Substitutions in a minibinder against a DUF427 domain-containing protein

The target is a DUF427 domain-containing protein from Rhodospirillales.

Target sequence: MTDESHRAEISMAGEPYVAKVAGVTVARSDRAMVLEEVYGEKSYPPVIYFPREDVAAESLQPTDHHSHCPIKGDASYFTVKADGEALENAAWTYPQPLPQAAAVKGYVAFYPDKVIVERA

Starting binder sequence: MTRAERKRRIAELEEQLEELAEEYEEAAEQGATHAELVRRFSRRYFELKDEIYELYLEDRREAQQ

Co-folded model of the target and the binder:
Amino acid sequence: MTDESHRAEISMAGEPYVAKVAGVTVARSDRAMVLEEVYGEKSYPPVIYFPREDVAAESLQPTDHHSHCPIKGDASYFTVKADGEALENAAWTYPQPLPQAAAVKGYVAFYPDKVIVERA
Amino acid sequence: MTRAERKRRIAELEEQLEELAEEYEEAAEQGATHAELVRRFSRRYFELKDEIYELYLEDRREAQQ
């Protein structure tokens, strides 16, 4: 479903963001991006994407789960591990995104009901 | 599931997603905080998106066969 009414808008967050699991910081970045999906004039909750190098490498364990978005491309997933917690498939990335998501190539995003994402 | 059934399911899920977006925007206009909006809407939003994206992946895989 890739009509002109469905699009991704990406911008710099412009301020620092952190991602936390059980009080433990798993990502912190001054270079986070905000991705907002828009359908016509309606938009959905924005998603914060962190540069891969700003995510604690030991917190990410790749899984074999995948998905496909017709405007963003193929997503790969991670279990997020911190402080004895393991949150299955709680983060994703687009390693080879489609053009509308090019600005977040290789960036990592987290499900906000599993990982707290907030301004630092 | 057949290709026709998959298309119908995607359309149903996209309709539910549009309804959710309307509820989200109404709550925001009525002054709900960002934290309240995330807590109230994010789980359902991502459940719908996840199912839609899995169905799109199935469609792509069948097209490659």

All structures and binding outcomes here are computed predictions, and none has been measured experimentally.

The H34L mutant, changed in the binder's second helix, is predicted to bind far more tightly than the starting design. H34 has no stable contact, whereas the leucine nestles against target A13, Y17, V34 and P46, a largely nonpolar patch that likely suits it better than a polar ring. The binder repositions: its L20 meets target P45 and its Y24 hydrogen bonds to target E36, while links from binder E25 to target K42 and binder Y53 to target E37 break. This mutant becomes the reference.

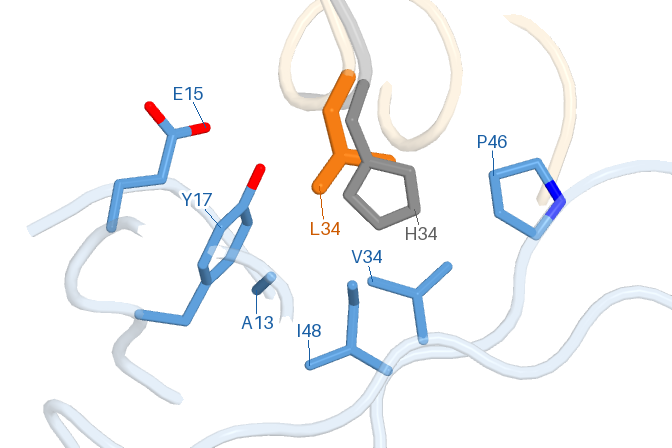
H34L near target A13, Y17, V34 and P46, with the old binder overlaid on the new pose, the old side chain gray, the new one orange and target residues blue. Dashes in these pictures mark polar contacts in a single prediction; the discussion ignores those that don't recur across predictions.

Y45H, also in the second helix, is computed to be strongly unfavorable. The reference tyrosine lies against target Y44 and P45, and with histidine the binder has no reliably predicted placement. A smaller, more polar ring may cover that surface poorly, though there are no dependable contacts to confirm it.

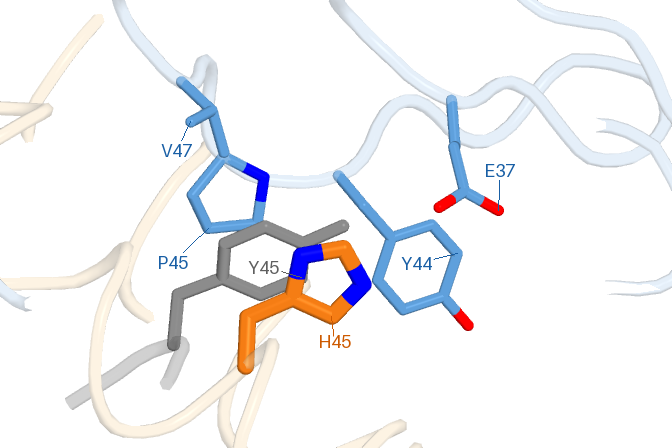
Y45H with target E37, Y44, P45 and V47.

With K49R, computed binding goes down sharply. Arginine, like lysine, forms a salt bridge with target E37 close to the positive charge of target K72. However, the binder shifts, bringing its Y53 to target E37 and H68 and breaking the bond from its Y24 to target E36. The broader charged group may be harder to fit here.

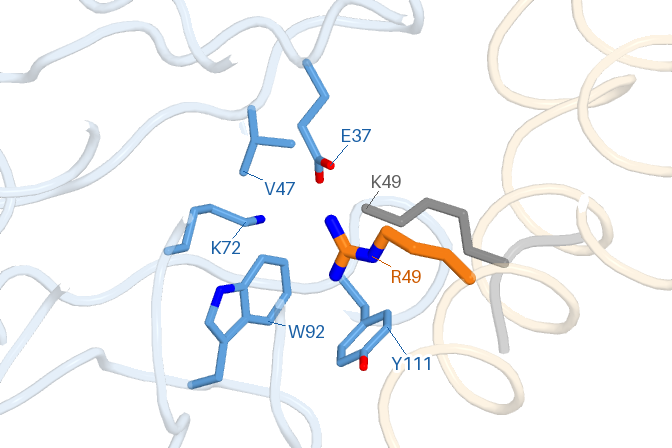
K49R with target E37, V47, K72, W92 and Y111.

L34W is predicted to diminish binding greatly. Tryptophan leaves the patch that leucine occupies and rests on target V117 instead. As the binder moves, its L20 loses target P45 and its Y24 loses target E36. The double ring is probably too bulky for the site, so L34 stays.

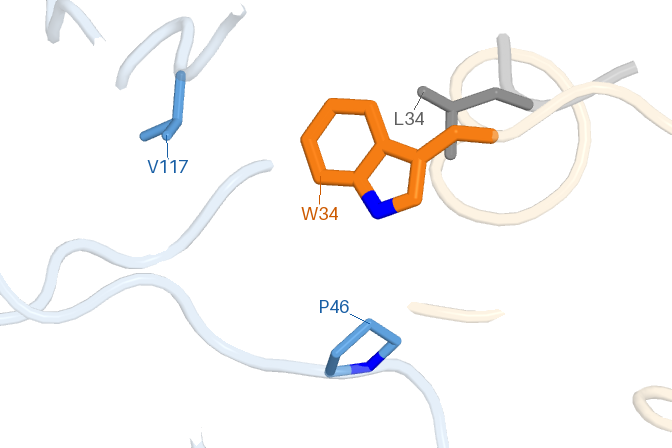
L34W near target P46 and V117, with the old binder overlaid on the new pose.

For Y24F, in the first helix, the predicted effect is strongly negative. Phenylalanine still lies along target S43, Y44, P45 and P46, but without a hydroxyl it cannot hydrogen bond to target E36. A new bond from binder Y45 to target E37 does not compensate. Since the ring contacts survive, the missing hydroxyl is the likely cause.

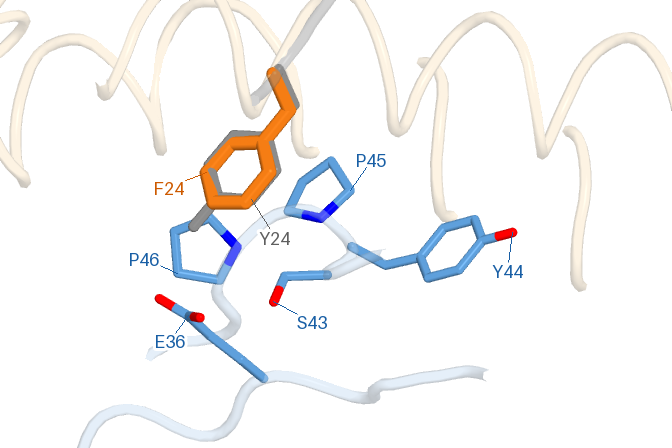
Y24F with target E36, S43, Y44, P45 and P46.

D50R leaves predicted binding about the same. The aspartate sits against target Y111 and hydrogen bonds to it, while arginine only grazes that ring. Elsewhere, binder S42 gains a hydrogen bond to the backbone of target P46, and binder E47 approaches the like-charged target D113. Either the effects offset one another or the original bond contributes little. The reference keeps D50.

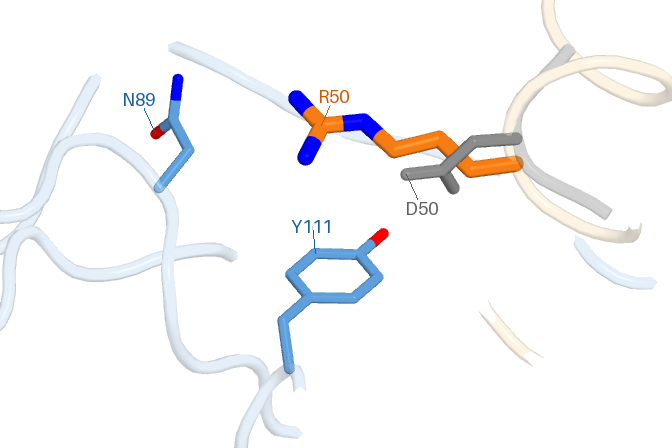
D50R with target N89 and Y111.

The L34V mutant is predicted to bind much more weakly. Its position on the target becomes uncertain, so there are no contacts to compare. Valine is nonpolar too, but it is shorter and less comfortable in a helix, and it may fail to reach across the patch around target Y17 and P46.

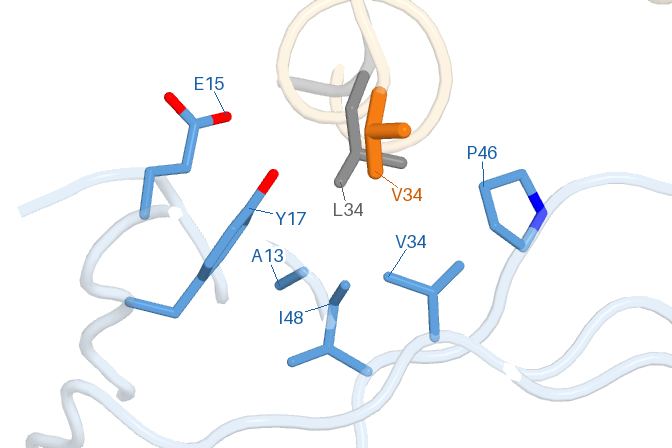
L34V with target A13, E15, Y17, V34, P46 and I48.

Computed binding falls steeply with F46W, in the second helix. Both rings touch target V47, W92, Y111 and P112, and the binder even gains contacts with target R119 and P46. The contacts do not explain the loss, although the larger ring may fit this hydrophobic site less well.

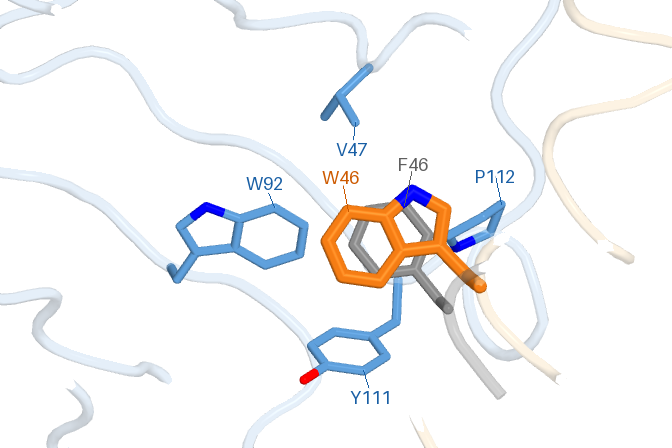
F46W with target V47, W92, Y111 and P112.

K49N is computed to be highly unfavorable. The short, neutral asparagine has no lasting contact with the target, and the salt bridge to target E37 disappears. Removing the positive charge beside target K72 evidently does not make up for that.

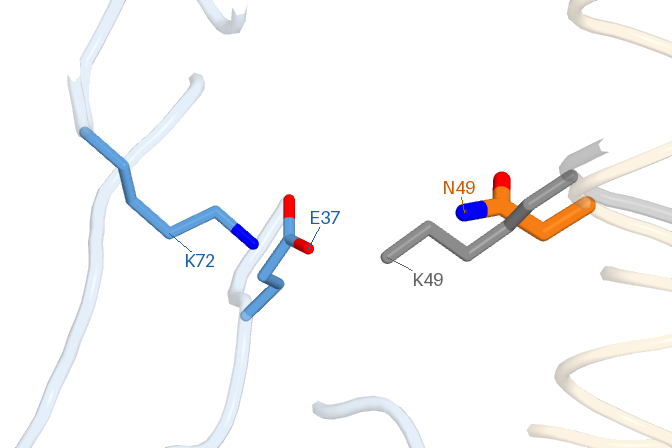
K49N with target E37 and K72.

The predicted effect of K49H is also negative and large. No dependable binding arrangement emerges for this mutant. Histidine is shorter than lysine and mostly uncharged at neutral pH, so it is presumably a poor partner for target E37. K49 stays in the reference.

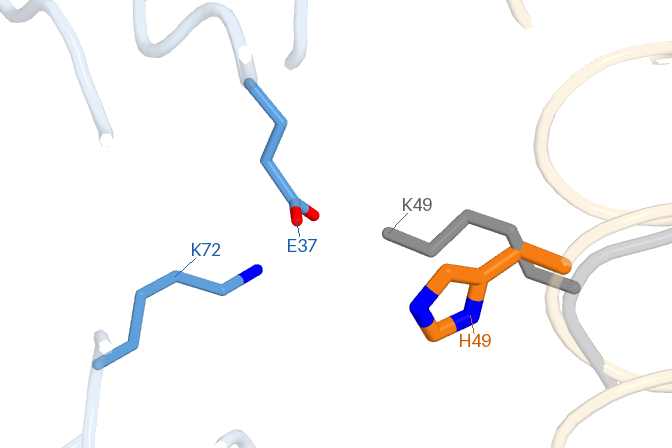
K49H with target E37 and K72.

L34D is predicted to diminish binding severely. Aspartate makes no stable contact, as might be expected of a charged group offered a nonpolar patch. The binder settles differently, forming salt bridges from its E25 to target K42 and its R43 to target D113, but its L20 loses target P45 and its Y24 loses target E36.

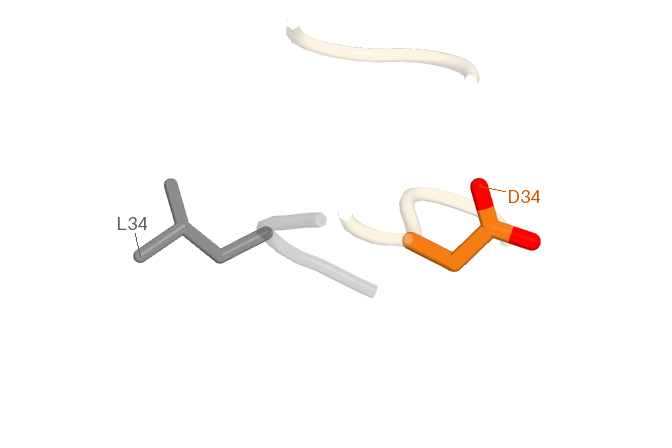
L34D with the old binder overlaid on the new pose and no target residue close enough to be drawn.

The F46G mutant is predicted to bind far more weakly. Glycine only brushes target Y111, giving up the ring's packing against target V47, W92, Y111 and P112. The loss probably comes from leaving this hydrophobic surface uncovered, and glycine may also loosen the helix.

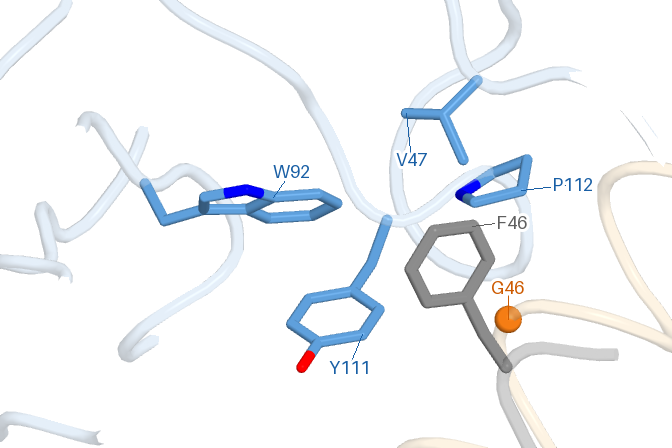
F46G with target V47, W92, Y111 and P112.

L57Q, toward the end of the second helix, is predicted to boost binding. Although L57 touches the target in the starting design, it has no steady contact in the reference, and neither does glutamine. Binder A35 gains a contact with target R119, but that also appears in mutants that fare worse, so the contacts do not explain the gain. A polar side chain may simply suit an exposed position. This mutant, carrying H34L and L57Q, becomes the reference.

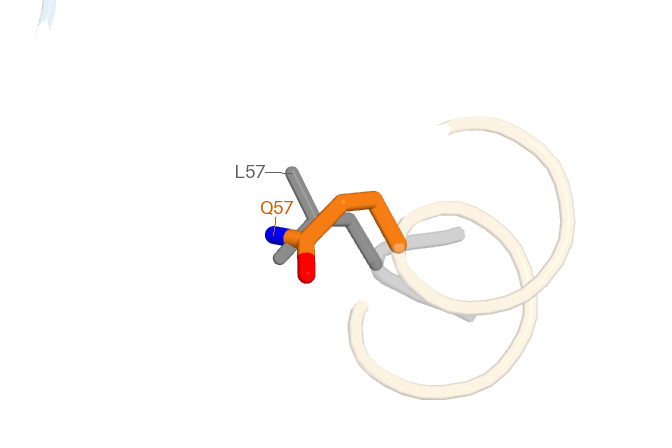
L57Q, with no target residue close enough to be drawn.

When Y45H is made in the new reference, computed binding goes down steeply. This time histidine does lie against target Y44 and P45, as tyrosine does. However, binder L17, A21 and S42 lose their contacts with target Y44, K42 and P112, respectively. The larger tyrosine ring may help seat both helices on the target.

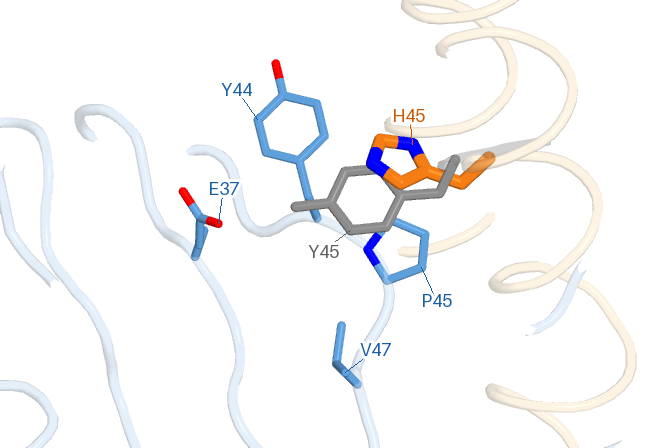
Y45H with target E37, Y44, P45 and V47.

K49R in this background is computed to be strongly unfavorable. The salt bridge to target E37 persists, as does the closeness to target K72, and binder E25 merely loses its packing on target S43. These contacts do not account for so large a drop, but the two arginine results suggest that positive charge alone is insufficient.

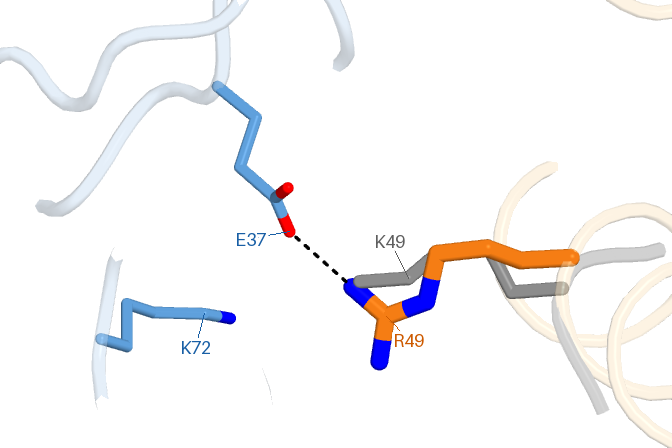
K49R with target E37 and K72.

The predicted effect of E25Q, in the first helix, is essentially neutral. Both side chains lie against target K42 and S43. Glutamate hydrogen bonds to the backbone of target S43, and glutamine to that of target E41. The negative charge appears dispensable, perhaps because binder E22 supplies the salt bridge to target K42. The reference keeps E25.

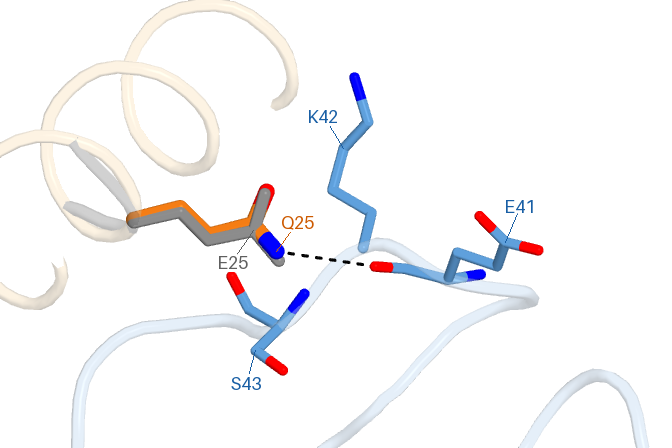
E25Q with target E41, K42 and S43.

F46G, now alongside L57Q, is again predicted to diminish binding greatly. Glycine has only a marginal contact with target D113, and the packing around target W92 and Y111 is gone. A new hydrogen bond from binder S42 to the backbone of target P46 seems a poor exchange for the buried ring.

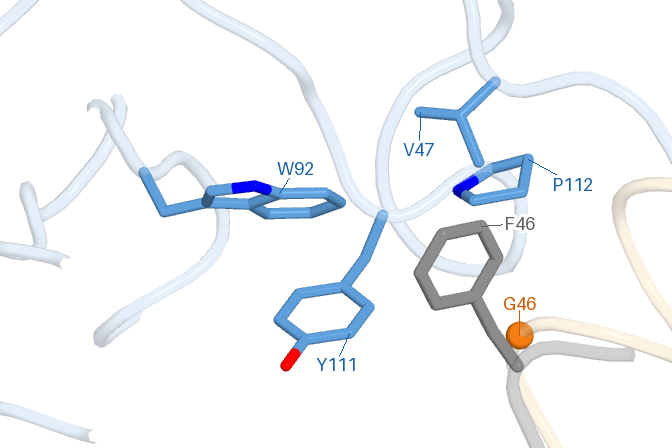
F46G with target V47, W92, Y111 and P112.

The L34H mutant, which restores the starting residue, is predicted to bind much more weakly. Histidine touches target P46 but misses target A13, Y17 and V34. The binder shifts, its Y53 returning to target E37 and H68 while its Y24 loses target E36. This reversal supports the idea that leucine holds the binder in its more favorable position.

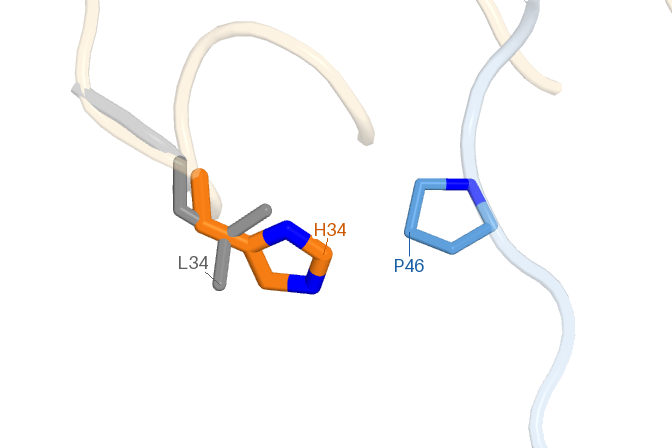
L34H near target P46, with the old binder overlaid on the new pose.

With A28K, in the first helix, computed binding hardly changes. Alanine makes no stable contact, while lysine reaches target E36 and forms a salt bridge. Binder E25 gains a hydrogen bond to target S43 but stops packing on target K42. A salt bridge at the edge of an interface competes with water, which may be why it adds so little. The substitution is not kept.

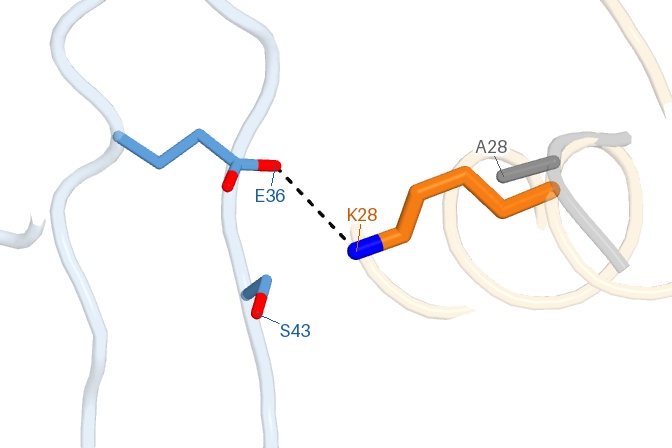
A28K with target E36 and S43.

The best design overall carries H34L and L57Q. It is predicted to bind far more tightly than the starting design, and its interface is modelled with confidence.

Final binder sequence: MTRAERKRRIAELEEQLEELAEEYEEAAEQGATLAELVRRFSRRYFELKDEIYELYQEDRREAQQ

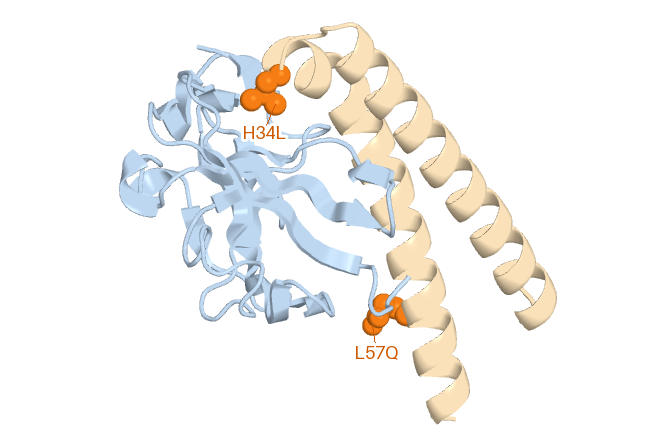
The whole final complex, with the target pale blue, the binder pale orange and the side chains that differ from the start as orange spheres.

For this target, the predictions favor closely fitted hydrophobic side chains on the binder's second helix. Position 34 does best with leucine against target A13, Y17, V34 and P46, and the smaller, bulkier, polar and charged alternatives tried all fare much worse. Position 46 prefers phenylalanine against target V47, W92, Y111 and P112, with both tryptophan and glycine to be avoided. Position 45 prefers tyrosine to histidine over target Y44 and P45.

The predictions also favor two specific polar pairings. Binder position 24 calls for tyrosine, whose ring covers target S43 through P46 while its hydroxyl reaches target E36. Binder position 49 calls for lysine opposite target E37, where arginine, asparagine and histidine are all poor replacements. Changes that move the binder and separate its Y24 from target E36 are consistently computed to be unfavorable, even when they create other contacts.

Binder positions 25, 28 and 50 each tolerate the change of charge tried, with no predicted benefit, and position 57 does better with glutamine than leucine for reasons that remain unclear. The predictions favor preserving the fit at positions 24, 34, 45, 46 and 49 over adding charged contacts around them.